Side-Chain Choices in a Minibinder Against an Rrf2 Family Regulator

A tryptophan, the only aromatic residue in the site, lies near one end of a largely helical surface on the target, an Rrf2 family transcriptional regulator from Campylobacterales. Lysines lie close by, and a strip of leucines, valines and polar residues leads away from it.

Target sequence: MQFGIGIEHALHSLFYLIDLPKNKAVGIKKIAEINNLADAYLSKIFSKLSKAGIVRSTPGTKGGYELAKDPEDISFWDVIEAIEGSSNFFQCVETRKDNIFVEDKSIFTKECPCLIKVVILEAEELFRNSLRGKSLRWLHDKVKKDFSAETNKSISNWVKAI

Starting binder sequence: MTAKEYILLKIEEYSKKIKELEEEIEKAKKENPDSKDLIEELIILRNTYKSALNLMKRLDREYKEAQ

Structure prediction before any mutation:
Amino acid sequence: MQFGIGIEHALHSLFYLIDLPKNKAVGIKKIAEINNLADAYLSKIFSKLSKAGIVRSTPGTKGGYELAKDPEDISFWDVIEAIEGSSNFFQCVETRKDNIFVEDKSIFTKECPCLIKVVILEAEELFRNSLRGKSLRWLHDKVKKDFSAETNKSISNWVKAI
Amino acid sequence: MTAKEYILLKIEEYSKKIKELEEEIEKAKKENPDSKDLIEELIILRNTYKSALNLMKRLDREYKEAQ
């Protein structure tokens, strides 16, 4: 698995939906403008996020996107899964079955994984759950602390102009 | 080292790490209750290790049942 740039674009775009007033939705064009992204490109990302239940869309001239869940209930891992899909990082083909040195291969079963597979499964679990522990709320709180007063004012004005 | 030996080693290792983190969390709550960020980070790490421990315990059980 390779994390594509789409995950970064998704997280940066979702950031600005976290503190929107209730009943406000933002059109894809306004969201894409924040980070100078193409409208069609970001629309494809938001389609994946919508399919995963992370955002929802409202049609019409006052429509747009909003978060579909509380930001605390949306993790970094949820976003990664929505963009890249559900799959294992590593694919094991049970290489031991073809080993030229081991004559009795009956000991190589799926219930008895090799040490290499165990190590990989462990790393995968640690990686996944570290990201599950970090929510959009966590991200917002950490990042907002570092914004200048001028930056916070600009964001507030942007929200008012929706 | 066999896969079975590694699994048993990691169960012991993660159990110890979790216990140490739980003690650290309780100490932080008692001595620095306003340190919300630190406590939150410790909890995230503790939960990550709990998930790894549960994986190792599941592999151990499945290993034994396959024998």
């Amino acid at each position: 698995m390779q994390f594509g740039i789409g995950i970064e674009h998704a997280l940066h775009s979702l950031f600005y939906l976290i503190d929107l007033p209730k009943n406000k939705a933002v059109g894809i064009k306004k969201i894409a403008e924040i980070n100078n992204l193409a409208d069609a490109y970001l629309s494809k990302i938001f389609s994946k996020l919508s399919k995963a239940g992370i955002v929802r869309s409202t049609p019409g001239t006052k429509g747009g996107y909003e978060l579909a869940k509380d930001p605390e209930d949306i993790s970094f891992w949820d976003v990664i899964e929505a963009i890249e899909g559900s799959s294992n990082f590593f694919q094991c083909v049970e290489t031991r079955k073809d080993n030229i040195f081991v004559e009795d291969k009956s000991i190589f079963t799926k219930e008895c994984p090799c040490l290499i597979k165990v190590v990989i499964l462990e790393a995968e679990e640690l990686f996944r759950n570290s990201l599950r522990g970090k929510s959009l709320r966590w991200l917002h709180d950490k990042v907002k602390k570092d914004f200048s007063a001028e930056t916070n004012k600009s964001i507030s004005n942007w929200v008012k102009a929706i | 080292m066999t896969a079975k030996e590694y699994i048993l080693l990691k169960i012991e290792e993660y159990s110890k790490k979790i216990k140490e983190l739980e003690e650290e969390i309780e100490k932080a709550k008692k001595e620095n209750p306003d340190s919300k960020d630190l406590i939150e980070e410790l909890i995230i790490l503790r939960n990550t290790y709990k998930s790894a421990l549960n994986l190792m315990k599941r592999l151990d059980r499945e290993y034994k049942e396959a024998q």

The binder meets this surface with two helices. It has 67 residues, so all higher residue numbers belong to the target. Every structure and effect on binding described here is computed rather than measured. Each mutant is made from, and compared with, the best design so far, called the template.

1. The first mutant has glutamine in place of Asp37, which forms salt bridges from helix 2 to target Lys142 and Lys145. Under this replacement, predicted affinity goes down. Gln37 makes only a hydrogen bond to Lys145, and in this setting the neutral amide probably cannot make up for the lost charge pairing.

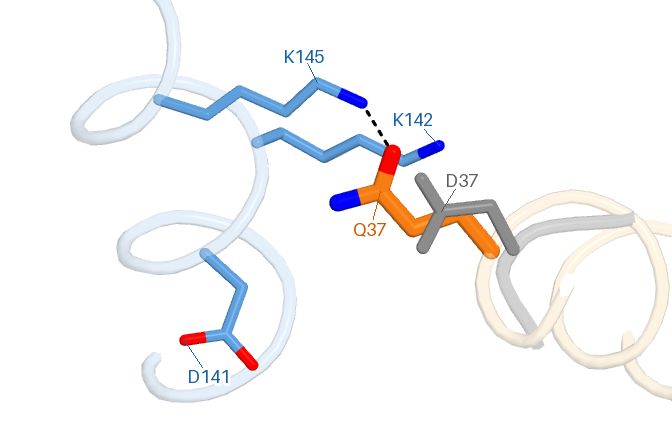
Glutamine (orange) in place of binder Asp37 (gray), with target Asp141, Lys142 and Lys145 (blue). Only one of the repeated predictions is pictured each time, with dashes for its possible hydrogen bonds; the text follows the consensus of the predictions, so the two can differ.

2. Tyrosine takes the place of Met56, a helix 2 residue resting against target Val118 and Glu122. This binder is predicted to underperform the template by a wide margin. Its bound arrangement cannot be modelled reliably, so it is only a guess that the rigid ring fits poorly where flexible methionine lay.

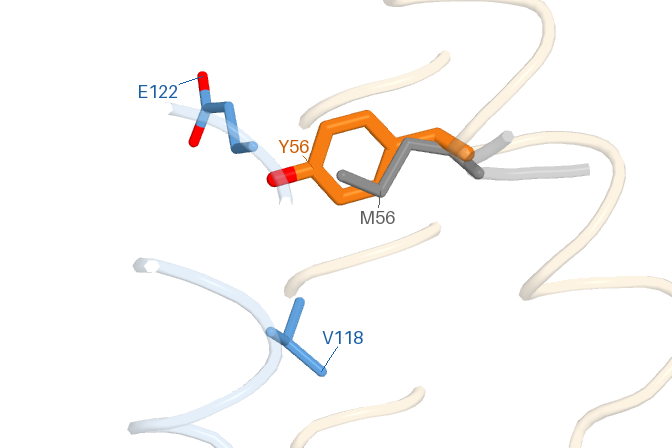
Tyrosine in place of Met56, with target Val118 and Glu122.

3. Glutamine stands in place of Thr48, which touches target Leu126 and Asn129 from the middle of helix 2. The replacement greatly reduces computed affinity. No dependable structure emerges, though the longer polar chain may be hard to accommodate.

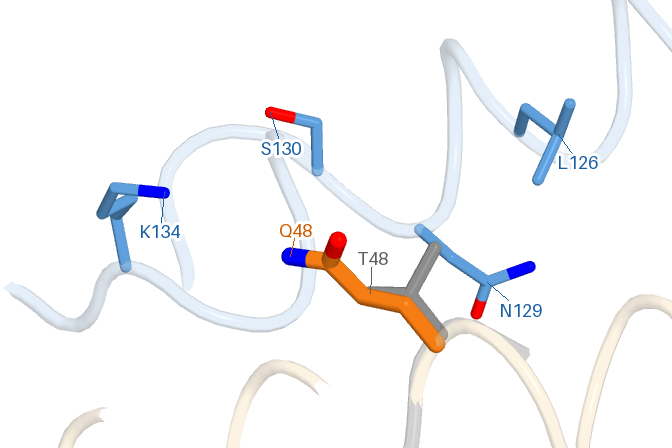
Glutamine in place of Thr48, with target Leu126, Asn129 and Ser130.

4. This mutant has aspartate in place of Glu41, the helix 2 partner in a salt bridge with target Lys142. Applied to the template, the change is predicted to favor binding, and it is carried forward. Asp41 keeps the bridge and adds a hydrogen bond to target Trp138, although binder Asp37 loses its own bridge to Lys142. The shorter acid seems well placed to reach both lysine and tryptophan.

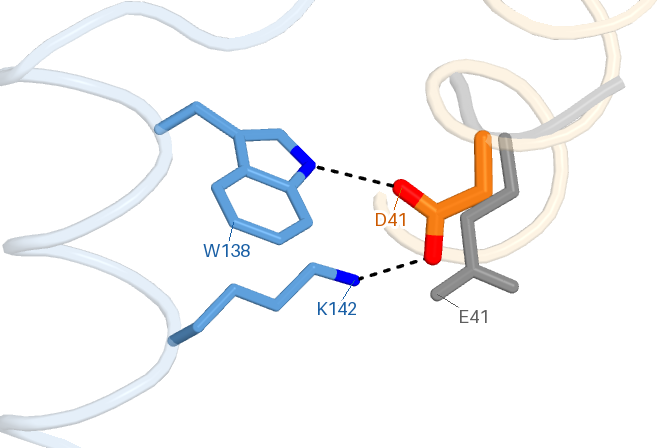
Aspartate in place of Glu41, with target Trp138 and Lys142.

5. On helix 1, isoleucine goes in place of Tyr6, which covers target Leu115, Val118, Val119 and Glu122 and hydrogen-bonds to that glutamate. Modelled binding trails far behind that of the template. The resulting complex is uncertain, but isoleucine lacks both the broad ring and the hydroxyl, and either loss could matter.

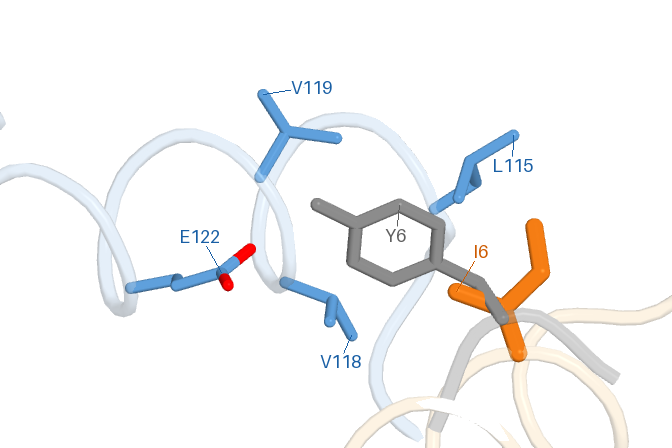
Isoleucine in place of Tyr6, with target Leu115, Val118, Val119 and Glu122.

6. Valine is tried in place of Leu55, where helix 2 meets target Leu121 and Glu125. With valine, the binder is expected to rank far below the template. Val55 touches Glu125 but no longer Leu121, and contacts shift elsewhere too. Nonpolar character apparently needs leucine's reach here.

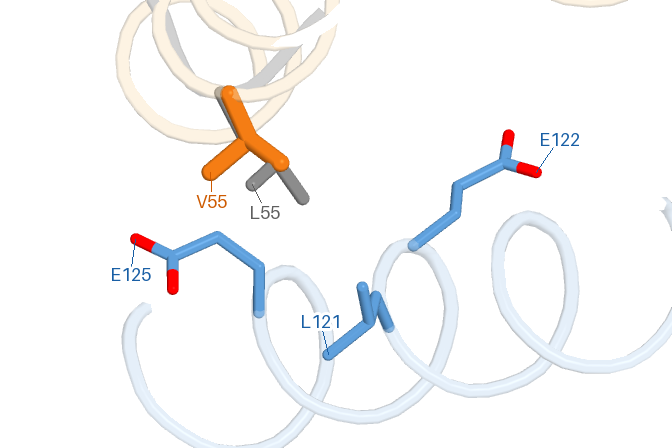
Valine in place of Leu55, with target Leu121, Glu122 and Glu125.

7. Glutamate takes the place of Thr48, which in this template lies against target Leu126, Asn129 and Ser130. Under this replacement, predicted affinity falls sharply. Glu48 retains only Ser130, suggesting that a long, charged chain is ill suited to the spot beside Leu126.

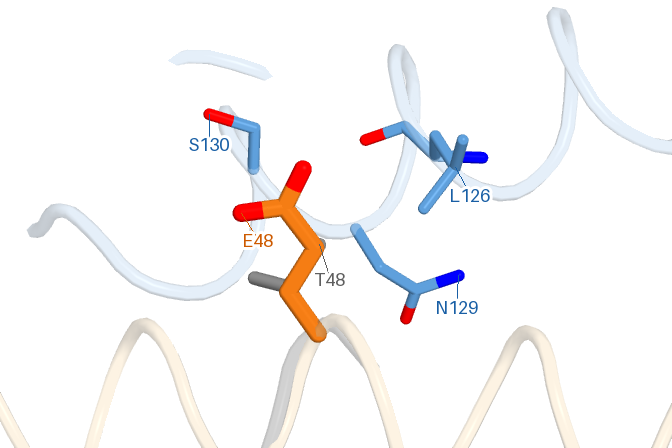
Glutamate in place of Thr48, with target Leu126, Asn129 and Ser130.

8. Late in helix 2, leucine goes in place of Glu62, which only grazes target Glu111. The mutant is predicted to outbind the template and becomes the new one. Leu62 merely brushes target Cys112, and binder Tyr63 loses its packing against Pro113, so the contacts do not explain the gain. Relief of repulsion between the glutamates is one possibility.

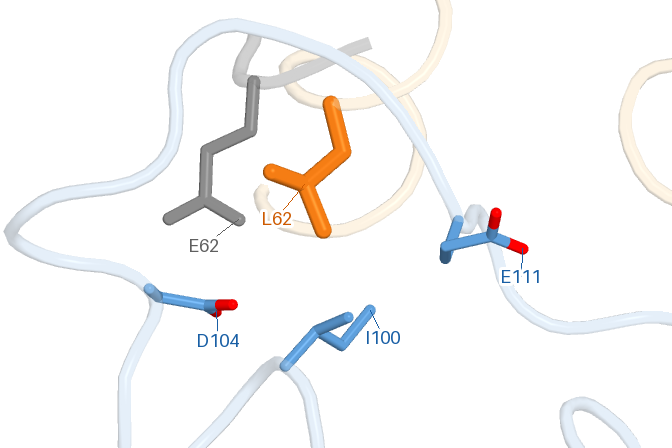
Leucine in place of Glu62, with target Ile100, Asp104 and Glu111.

9. Serine stands in place of Thr48, the neighbor of target Leu126, Asn129 and Ser130. The replacement strongly reduces modelled affinity. Ser48 hardly reaches any of them. Because serine keeps the hydroxyl, threonine's methyl group probably supplies the close fit.

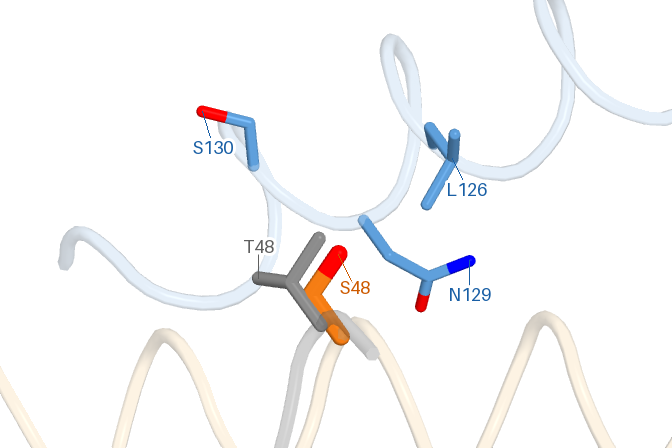
Serine in place of Thr48, with target Leu126, Asn129 and Ser130.

10. This mutant has glycine in place of Asp37, now salt-bridged to target Lys145 alone. The change is roughly neutral for predicted binding, and the template keeps aspartate. Gly37 loses the bridge and just skims Lys142. Charge here may matter less than in the first mutant, now that binder Asp41 engages Lys142 without help from Asp37.

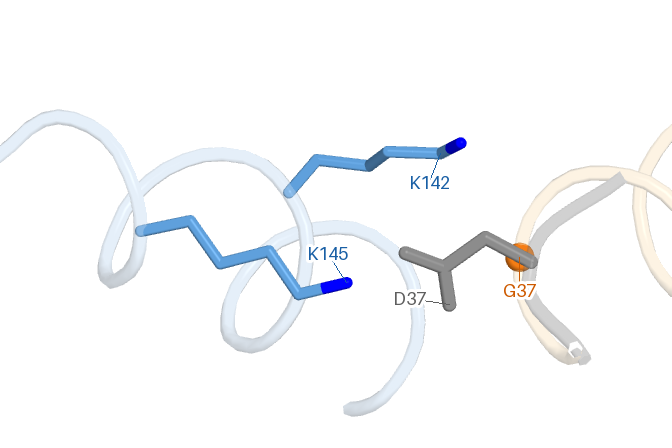
Glycine in place of Asp37, with target Lys142 and Lys145.

11. Lysine goes in place of Ile44, a helix 2 residue seated on target Gly133. Computed binding falls far short of the template's. Lys44 still covers Gly133 and even hydrogen-bonds to its backbone, so lost contact is not the explanation. Partly burying a charge may cost more than the bond returns.

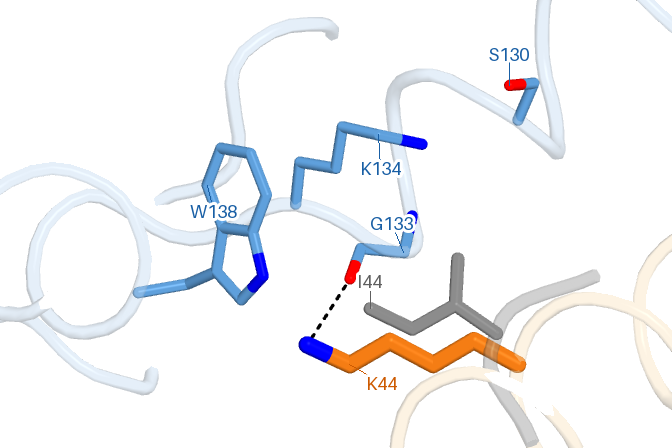
Lysine in place of Ile44, with target Gly133, Lys134 and Trp138.

12. Alanine is tried in place of Ile44, over the same target glycine. With alanine, the binder is expected to rank far below the template. Ala44 scarcely reaches Gly133, although binder Asp37 regains its bridge to Lys142. Glycine has no side chain, so the binder presumably must supply the bulk that fills this space.

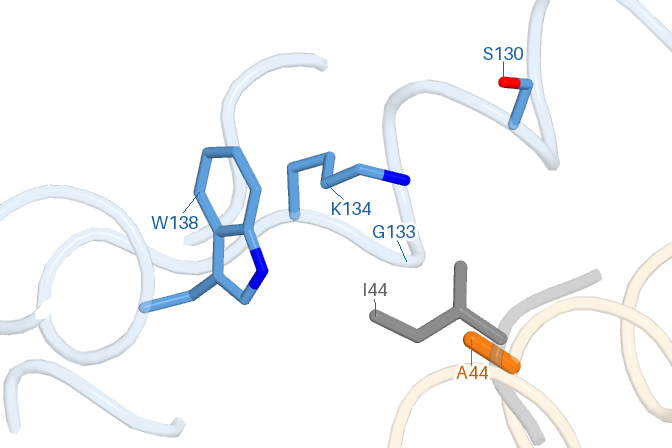
Alanine in place of Ile44, with target Ser130, Gly133 and Trp138.

13. Proline takes the place of Met56, which contacts target Val118 and Glu122. Under this replacement, predicted affinity drops steeply. Pro56 makes no lasting contact, and binder Tyr6, Thr48 and Ser51 lose some packing while other residues gain it. Proline lacks a backbone amide hydrogen and probably distorts helix 2.

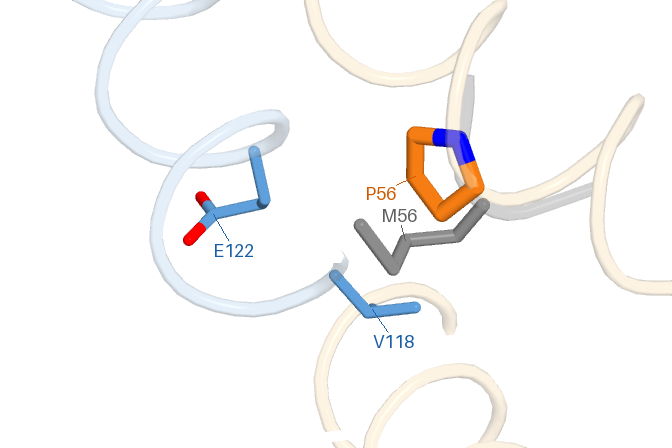
Proline in place of Met56, with target Val118 and Glu122.

14. Aspartate stands in place of Ile44, which covers target Gly133. This binder greatly underperforms the template in predicted binding. Asp44 makes only glancing contact with the glycine, and binder Asp41 loses its hydrogen bond to Trp138. A short, charged group seems a poor substitute for nonpolar bulk.

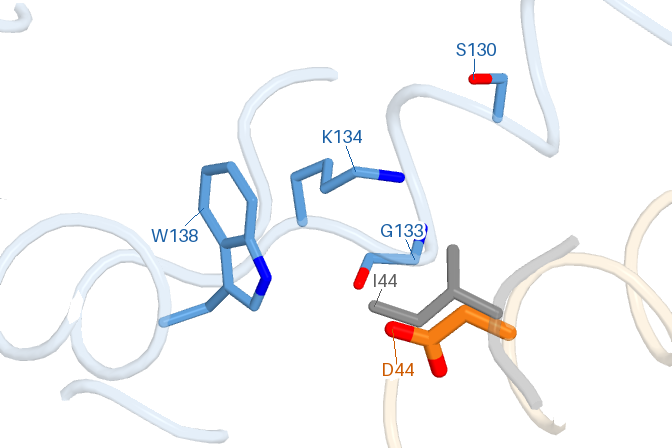
Aspartate in place of Ile44, with target Gly133, Lys134 and Trp138.

15. Threonine, also branched at its beta carbon, goes in place of Ile44 against target Gly133. The replacement greatly reduces computed affinity. Thr44 keeps that contact and binder Asp37 regains Lys142, but Asp41 loses its bond to Trp138 and Thr48 parts from Ser130. Branching apparently cannot compensate for a smaller, more polar side chain.

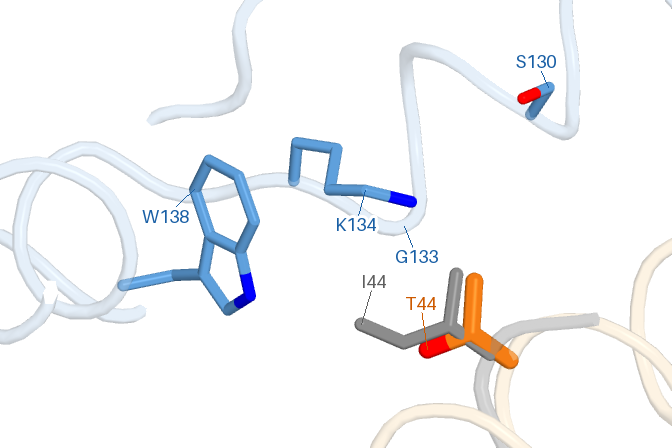
Threonine in place of Ile44, with target Ser130, Gly133 and Trp138.

16. Early in helix 1, histidine takes the place of Ala3, which touches target Leu115. Applied to the template, the change is predicted to disfavor binding. His3 still touches Leu115, so the contacts offer no clear cause. The larger, more polar ring may fit less comfortably.

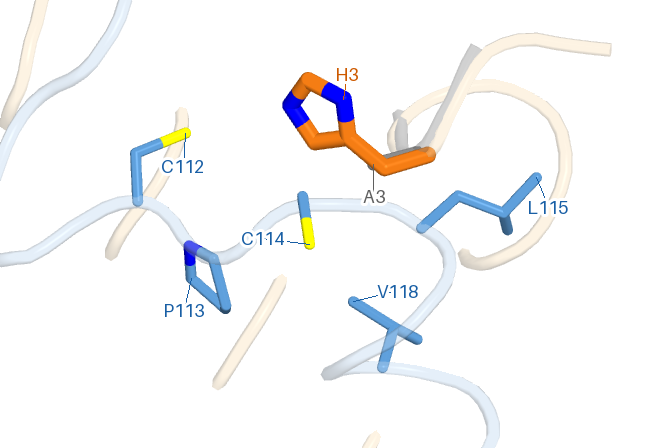
Histidine in place of Ala3, with target Cys114, Leu115 and Val118.

17. At the end of helix 2, glutamate goes in place of Ala66, which lightly brushes target Cys112. Modelled binding trails that of the template. Yet Glu66 rests on Cys112 and hydrogen-bonds to target Thr109. The added contacts leave the loss unexplained, though drawing a carboxylate away from water could contribute.

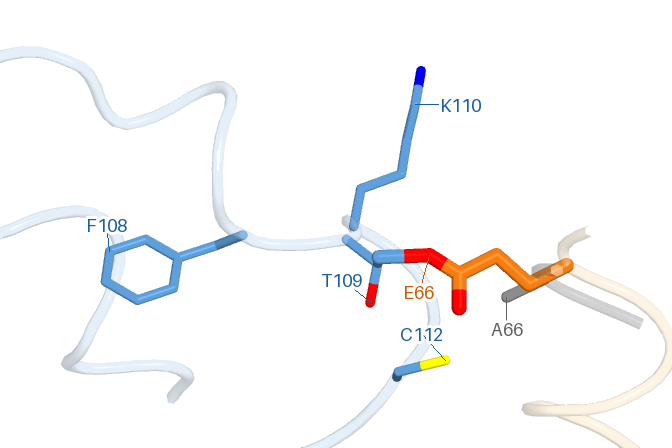
Glutamate in place of Ala66, with target Thr109, Lys110 and Cys112.

18. This mutant has tyrosine in place of Arg58, a helix 2 residue without persistent target contact. With tyrosine, the binder is expected to rank alongside the template, which stays unchanged. Tyr58 finds no steady partner either, probably explaining why the exchange matters little.

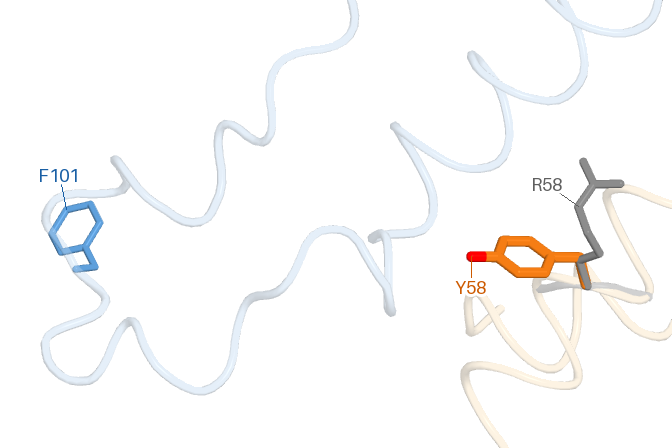
Tyrosine in place of Arg58, with target Phe101.

19. Histidine is tried in place of Ile44, the residue lying on target Gly133. Under this replacement, predicted affinity goes far down. His44 contacts Ser130 and Gly133 and hydrogen-bonds to Lys134 and the Ser130 backbone. Binder Asp37 regains Lys142, while Thr48 loses Ser130. The polar ring may disturb neighboring packing more than its bonds can repay.

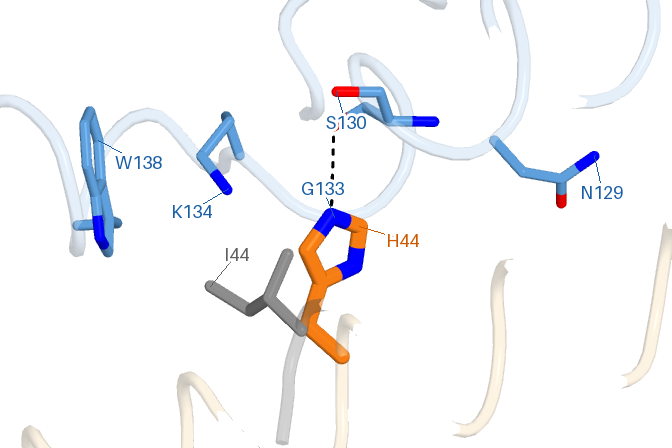
Histidine in place of Ile44, with target Ser130, Gly133 and Lys134.

The best design carries aspartate in place of Glu41 and leucine in place of Glu62. It is predicted to bind far better than the starting binder, and its interface is modelled with confidence.

Final binder sequence: MTAKEYILLKIEEYSKKIKELEEEIEKAKKENPDSKDLIEDLIILRNTYKSALNLMKRLDRLYKEAQ

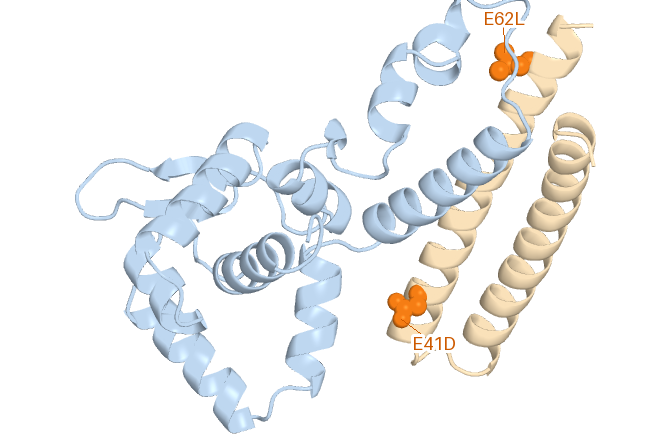
The final complex, with the target pale blue, the binder pale orange, and binder Asp41 and Leu62 as orange spheres.

The predictions favor closely fitted side chains along the target's helical strip. On helix 1, that means tyrosine at position 6, covering target Leu115, Val118 and Val119 and joining binder Lys10 and Tyr14 around Glu122. On helix 2, it means nonpolar isoleucine at 44 over Gly133, compact threonine at 48 beside Leu126, leucine at 55 reaching Leu121, and flexible methionine at 56 against Val118.

Toward the edges, they favor a short acid at binder position 41 for target Trp138 and Lys142, leucine over glutamate at 62, and alanine over the larger residues tried at 3 and 66. Position 58 tolerates tyrosine, and 37 tolerates glycine in the final template. The changes to avoid are shortening the central packing residues, exchanging them for charged or bulky polar groups, and putting proline into the contact helix. Against this target, a new hydrogen bond alone is no assurance of better predicted binding.